The binder covers a patch of a DUF302 domain-containing protein where two helices, a short loop and neighbouring strands meet. This surface offers nonpolar side chains to pack against, backbone groups for hydrogen bonding and some positive charge from lysine.

Target sequence: MKYIVKSNKSALESVEAIKTAAVANKFGVLHVHDLQNTLISKGFPFGSAAFALDVCNPQKAIEVLSFDISMAMVLPCKISVWEKDGSAFIGMVRPTAQLALLNDSEELSEAAGEVEATLIRIIDEAAA

Starting binder, a helical minibinder of 69 residues: SRLERLLDEFIREAGLSEADQRELRRAVRRGDTDAAWDIIARNPGLYTEEIMSRFYALMFELVLEKRNQ

The two are predicted to dock like this:
Amino acid sequence: MKYIVKSNKSALESVEAIKTAAVANKFGVLHVHDLQNTLISKGFPFGSAAFALDVCNPQKAIEVLSFDISMAMVLPCKISVWEKDGSAFIGMVRPTAQLALLNDSEELSEAAGEVEATLIRIIDEAAA
Amino acid sequence: SRLERLLDEFIREAGLSEADQRELRRAVRRGDTDAAWDIIARNPGLYTEEIMSRFYALMFELVLEKRNQ
């Protein structure tokens, strides 16, 4: 299951808005992968903006990894921004969906739900 | 301590006002992670990868020290 919204901003403006909304919710953007520029730099023409953002809350990361270190497979959380047909979009694979593929622990399910609710707020605030 | 070193390094690089520097030191030294995040939230010029990575190192250390008490 995924969560996708249309942004009222350009892709670049959406990336900056995510940084602000994340900090307001105690998440930080640790790295921004500019996928378009990466592809172009490797010789592949690519005409659409696409960004992958690594976002993390230190408290939640420590809680999750302390419970099950193998969750390093899905951390840090990822928010993506892309352009299609003149519009920008912000989206993610829901943390609850990722967890369901890997683990059925009730403790991790609760943590994933809390993270997902917060990431949805971040995405909605950034898209407004 | 490692916490104090990370705090000093962040403050040296972040360019916070003197008032915000004092508030951040107080928040970190008393273990108040919410106050530390509030200070960063009101300083949007800090949201670069370099500065946020330093802030994260500081916050990870703070959370780990609280858990080890």

All structures and binding changes described here are computed predictions, not experimental observations. Each step mutates the working design, meaning the best binder so far.

Would W37D with L64F leave the binder binding the target any differently from the starting design?

Result: Yes, more weakly, by prediction. Binder Trp37 in helix 3 lies against target Val23, Lys26, Phe27 and Pro58, while binder Leu64 in helix 4 meets target Ile62. The variant cannot be placed reliably. Trading a broad ring for a small charged group probably spoils the packing, though the two effects are not separated.

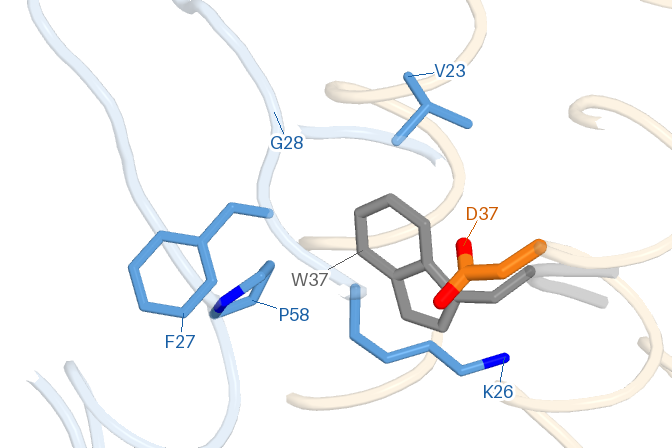
W37D beside target Val23, Lys26, Phe27 and Pro58, with the old side chain gray, the new one orange and target residues blue. These views use one predicted model apiece and draw its polar contacts as dashes; the text goes by what most predictions agree on, which may be fewer bonds.

Should I expect I40D to leave binding intact, or change it?

Result: Change it, for the worse, in the model. Binder Ile40 in helix 3 rests on target Val23. No dependable arrangement emerges for the variant, but a carboxylate is likely a poor partner for valine, which cannot replace its hydrogen bonds to water.

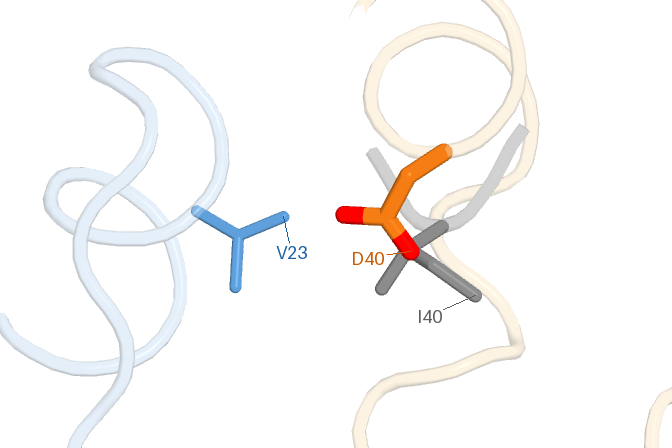
I40D beside target Val23.

Is the variant with W37D and V63Q going to bind worse?

Result: Yes, predicted binding is worse. Besides losing the tryptophan, the binder gives up Val63, which touches target Gln59 and Ile62 from helix 4. The new contacts are uncertain. Both variants containing W37D fare worse, which suggests, without isolating it, that the ring matters.

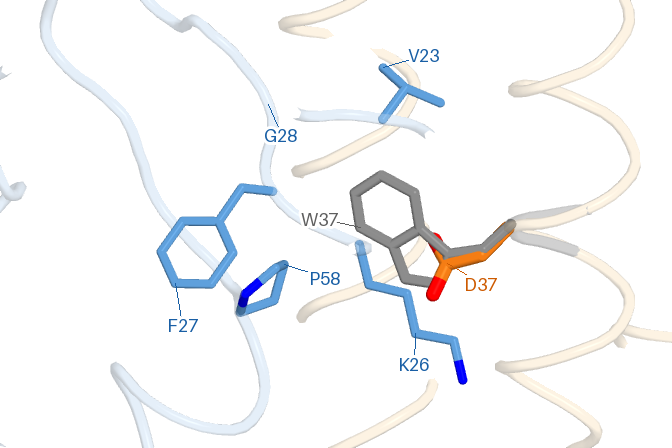
W37D, laid onto the earlier design's pose, near target Val23, Lys26, Phe27 and Pro58.

Would M59F make the binder hold the target any differently?

Result: Yes, it is expected to hold more weakly. Binder Met59 in helix 4 leans on target Pro58, and the variant has no trustworthy placement. Both side chains are nonpolar, so the trouble may be shape: a rigid ring cannot bend as methionine does.

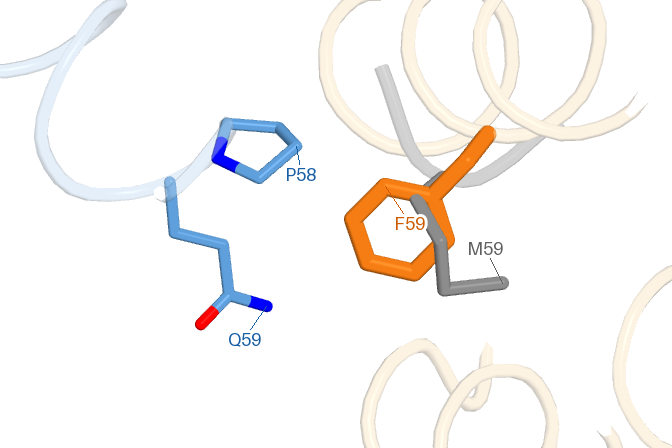
M59F beside target Pro58 and Gln59.

Should I expect S53R with F60M to preserve binding, or change it?

Result: Change it, greatly for the better, as computed. Both sites lie in helix 4. Binder Ser53 only grazes target Leu30, whereas the longer arginine lies along target Leu30 and His31, hydrogen bonding to the former's backbone and to the latter. Binder Met60 keeps the phenylalanine's contacts with target Pro58 and Ile62 but not Ala61.

Nearby, binder Glu49 gains contact with target Leu30, and binder Met52 with target Val23. Binder Tyr56 trades packing on target Gly28 for Asn57 and loses its hydrogen bonds to the target backbone. Arginine's reach to the strand plausibly helps, but the credit belongs to the pair, and both mutations enter the working design.

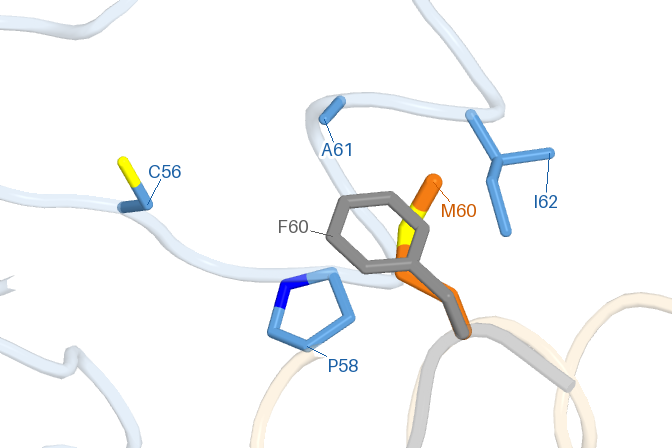
F60M among target Cys56, Pro58, Ala61 and Ile62.

Is the R5E variant going to bind the target worse?

Result: No, about equally, by prediction. Binder position 5 in helix 1 makes no lasting target contact with either charge, which probably explains the indifference. The mutation is not kept.

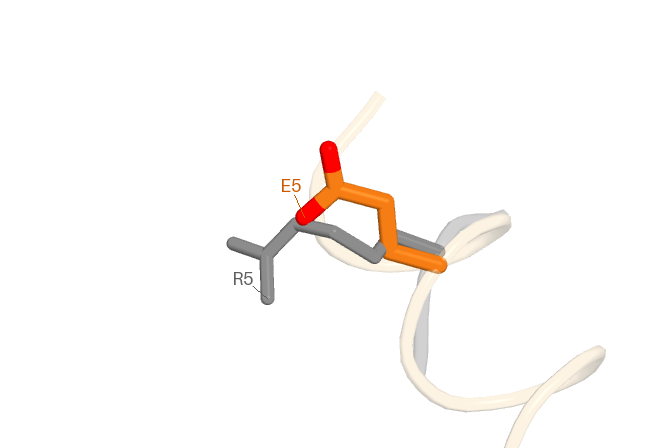
R5E, with no target residue near enough to draw.

Would Y56H leave the binder binding any differently from the working design?

Result: Yes, more strongly, in the model. Binder Tyr56 in helix 4 sits against target Leu30, Cys56, Asn57 and Pro58, and histidine retains all but Asn57. The smaller ring may fit more comfortably, although the contacts alone do not explain the gain. Y56H is carried forward.

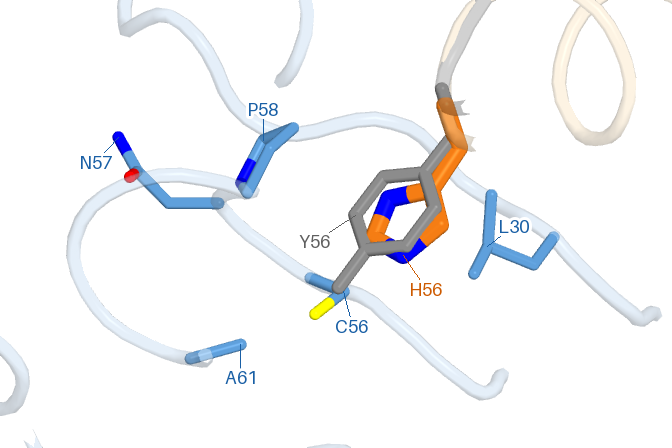
Y56H among target Leu30, Cys56, Asn57 and Pro58.

Should I expect Q21E to leave binding intact, or alter it?

Result: Leave it intact, as modelled. Neither glutamine nor glutamate at this helix 2 site steadily engages the target. Binder Met52 loses touch with target Val23 at no evident cost, and the working design stays as it is.

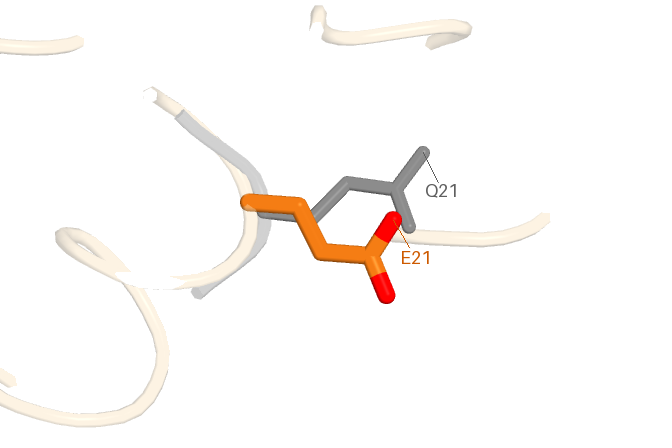
Q21E, with no target residue close enough to show.

Is the Y47Q variant going to bind worse?

Result: No, it is predicted to bind about equally. Binder Tyr47, in a loop, spreads over target Lys19, Thr20 and Val23, while glutamine reaches only Val23. The ring's extra contacts therefore seem dispensable, but the mutation brings no gain and is set aside.

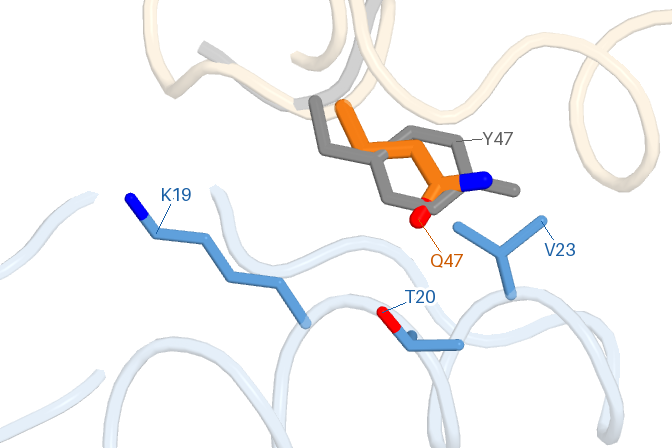
Y47Q beside target Lys19, Thr20 and Val23.

Would W37Y with M60F make the binder bind any differently?

Result: Yes, far more weakly, by computation. Binder Tyr37 touches target Lys26 and hydrogen bonds to its backbone, but lacks tryptophan's contacts with target Val23, Phe27 and Pro58. Binder Phe60 adds target Cys56 and Ala61 to the methionine's partners.

Elsewhere, binder Glu49 stops packing against target Leu30 and Val32 while gaining a hydrogen bond to target His31, and binder Met52 leaves target Val23. The new bonds apparently cannot repay the lost nonpolar contact, though either mutation may contribute.

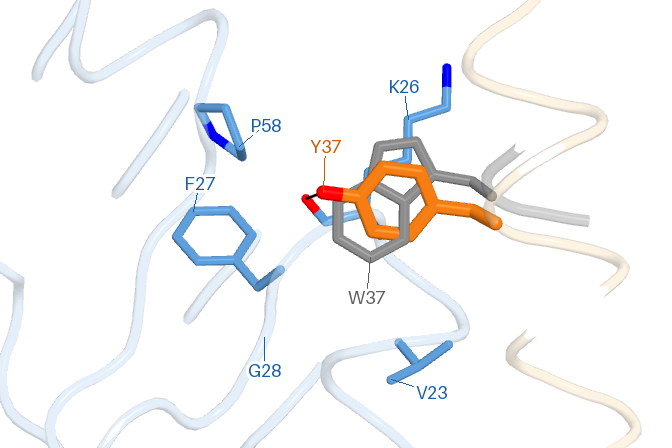
W37Y near target Val23, Lys26, Phe27 and Pro58.

Should I expect Y47Q with L64A to leave binding intact, or change it?

Result: Leave it intact, according to the prediction. Binder Gln47 again meets only target Val23, and binder Ala64 hardly reaches target Ile62, which leucine packs against. Both sites appear to be tolerant margins of the interface. Neither mutation is adopted.

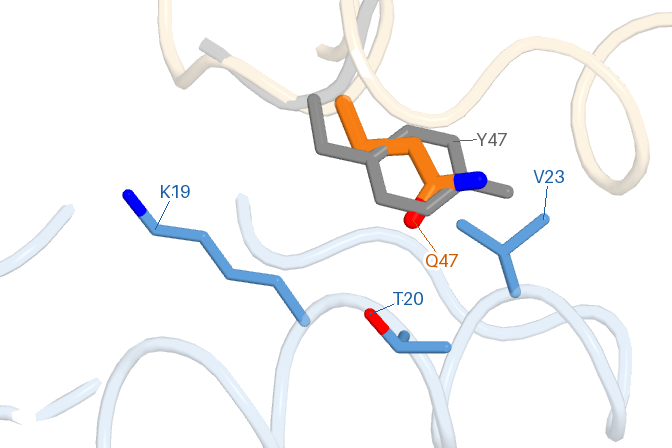
Y47Q near target Lys19, Thr20 and Val23.

Is the variant with M52F and M60I going to bind worse?

Result: Yes, far worse, in the model. In helix 4, binder Met52 contacts target Val23, and binder Met60 contacts target Pro58 and Ile62. Where the variant sits is unclear. A bulky ring and a branched side chain may fit badly where flexible methionines adapt, but the blame cannot be divided.

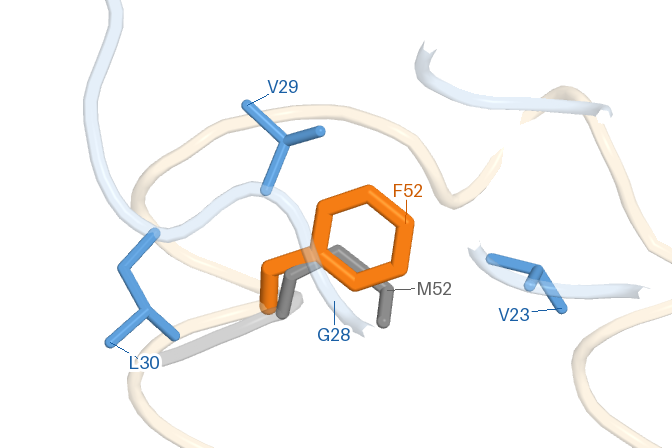
M52F near target Val23, Gly28, Val29 and Leu30.

Would D34N leave the binder binding the target any differently?

Result: No, essentially no differently, as computed. Binder Asp34 in helix 3 forms a salt bridge with target Lys26, and asparagine substitutes a hydrogen bond. A neutral polar partner seems sufficient for this lysine. The working design retains aspartate.

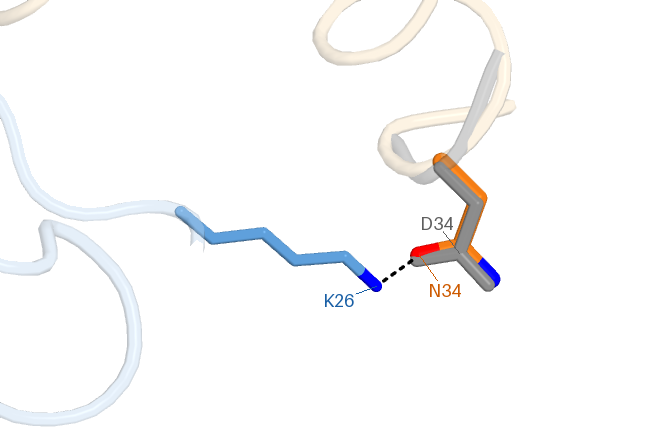
D34N beside target Lys26.

Should I expect A41M with L64P to preserve binding, or change it?

Result: Change it, much for the worse, by prediction. Binder Ala41 in helix 3 just brushes target Val23, binder Leu64 meets target Ile62, and the variant finds no reliable position. Methionine could crowd the target helix, while proline, lacking a backbone amide hydrogen, could distort binder helix 4.

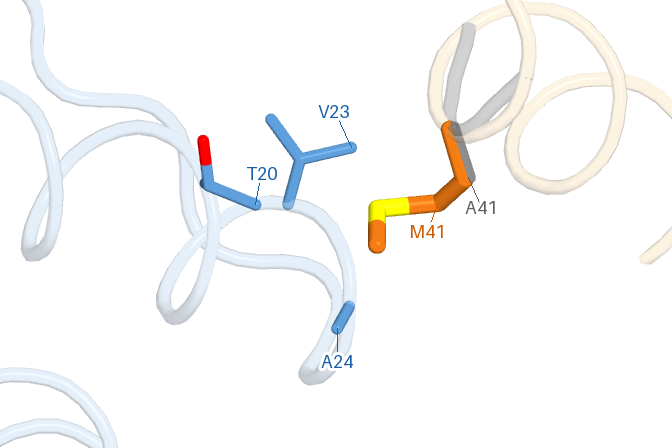
A41M, laid onto the earlier design's pose, near target Thr20, Val23 and Ala24.

Is the variant with Y47S and E49Y going to bind worse?

Result: Yes, modelled binding is far worse. Binder Glu49 in helix 4 runs along target Leu30, His31 and Val32 and hydrogen bonds to the Val32 backbone. The variant's contacts cannot be trusted. Since binder Tyr47 can give way to glutamine, suspicion falls on disruption at the strand, although serine may also be too short to reach target Val23.

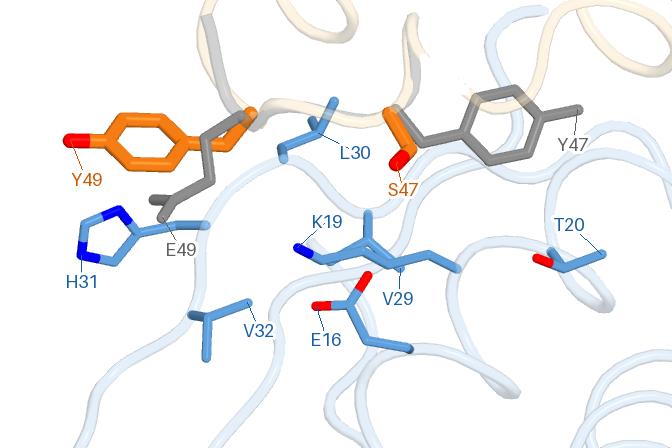
E49Y and Y47S near target Lys19, Thr20, Leu30, His31 and Val32.

Would L64E make the binder hold the target any differently?

Result: No, predicted binding is essentially unchanged. Binder Glu64 still lies against target Ile62, presumably through its methylene groups, with the charge toward water. Binder Met52 slips from target Val23. The mutation is not carried forward.

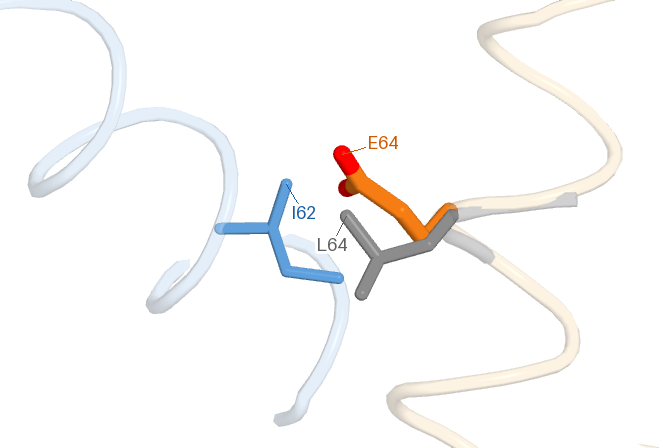
L64E beside target Ile62.

Should I expect A41T to leave binding intact, or alter it?

Result: Leave it intact, in the model. Binder Ala41 skims target Val23, and threonine skims both Val23 and Ala24. There seems to be room for modest growth but little reward, so alanine stays.

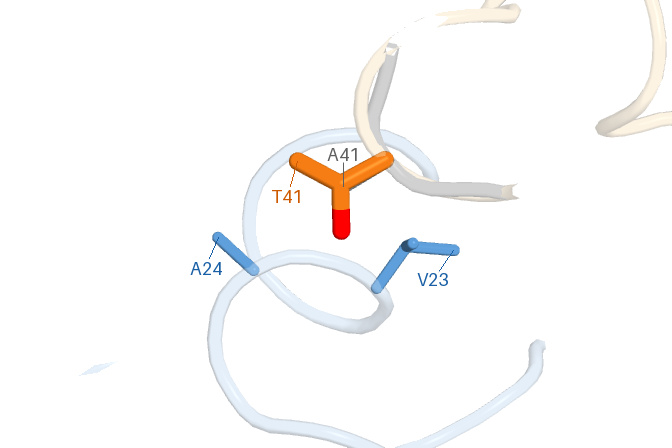
A41T beside target Val23 and Ala24.

Is the variant with L46A and M60F going to bind worse?

Result: Yes, it is expected to bind worse. Binder loop position 46 has no persistent target contact before or after. Binder Phe60 touches target Ala61 as well as Pro58 and Ile62. Binder Met52 shifts from target Val23 to Gly28, and binder His56 gains contact with target Gly28 and a hydrogen bond to the target Cys56 backbone. These added contacts do not explain the decline. Phenylalanine may seat the helix less well, or leucine may support the binder's own fold.

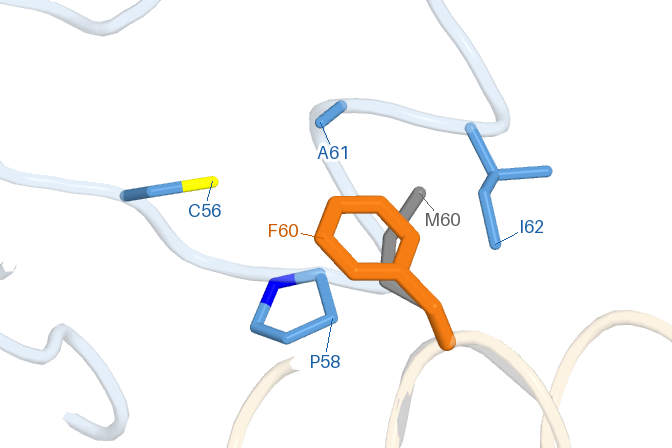
M60F among target Cys56, Pro58, Ala61 and Ile62.

The best design overall carries S53R, Y56H and F60M. It has a confidently modelled interface and is predicted to bind far better than the start.

Final sequence: SRLERLLDEFIREAGLSEADQRELRRAVRRGDTDAAWDIIARNPGLYTEEIMRRFHALMMELVLEKRNQ

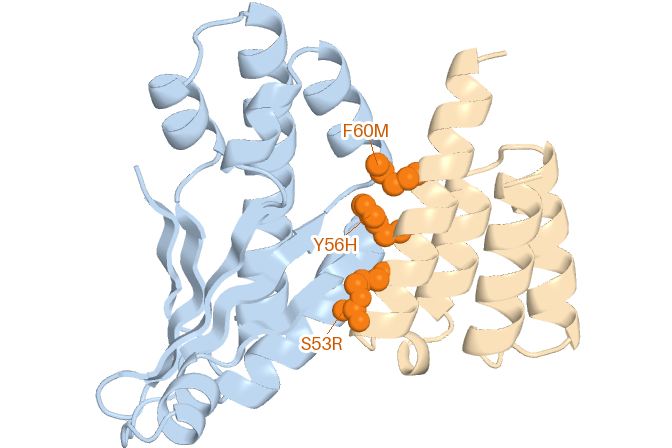
The final complex, with the target pale blue, the binder pale orange and the side chains changed by S53R, Y56H and F60M as orange spheres.

What does this target want from a binder?

The predictions favor nonpolar cover over target Val23, Pro58 and Ile62, together with hydrogen bonds to the target strand from Leu30 to Val32. On binder helix 3, that means a broad aromatic Trp37, a nonpolar Ile40 and a polar partner at 34 for target Lys26. On binder helix 4, it means Glu49 and Arg53 reaching the strand, histidine rather than tyrosine at 56, and flexible methionines at 52, 59 and 60. The preferences at 40, 56 and 59 rest on single mutations, while those at 37, 49, 52, 53 and 60 are inferred from pairs.

The modelled binder tolerates glutamate at 5 or 21, threonine at 41, glutamine at 47, and alanine or glutamate at 64. The predictions discourage aspartate at the nonpolar sites of helix 3 and stiffer replacements for the interface methionines. They also disfavor the paired changes that bring tyrosine to binder position 37 or 49, or methionine to 41 with proline at 64.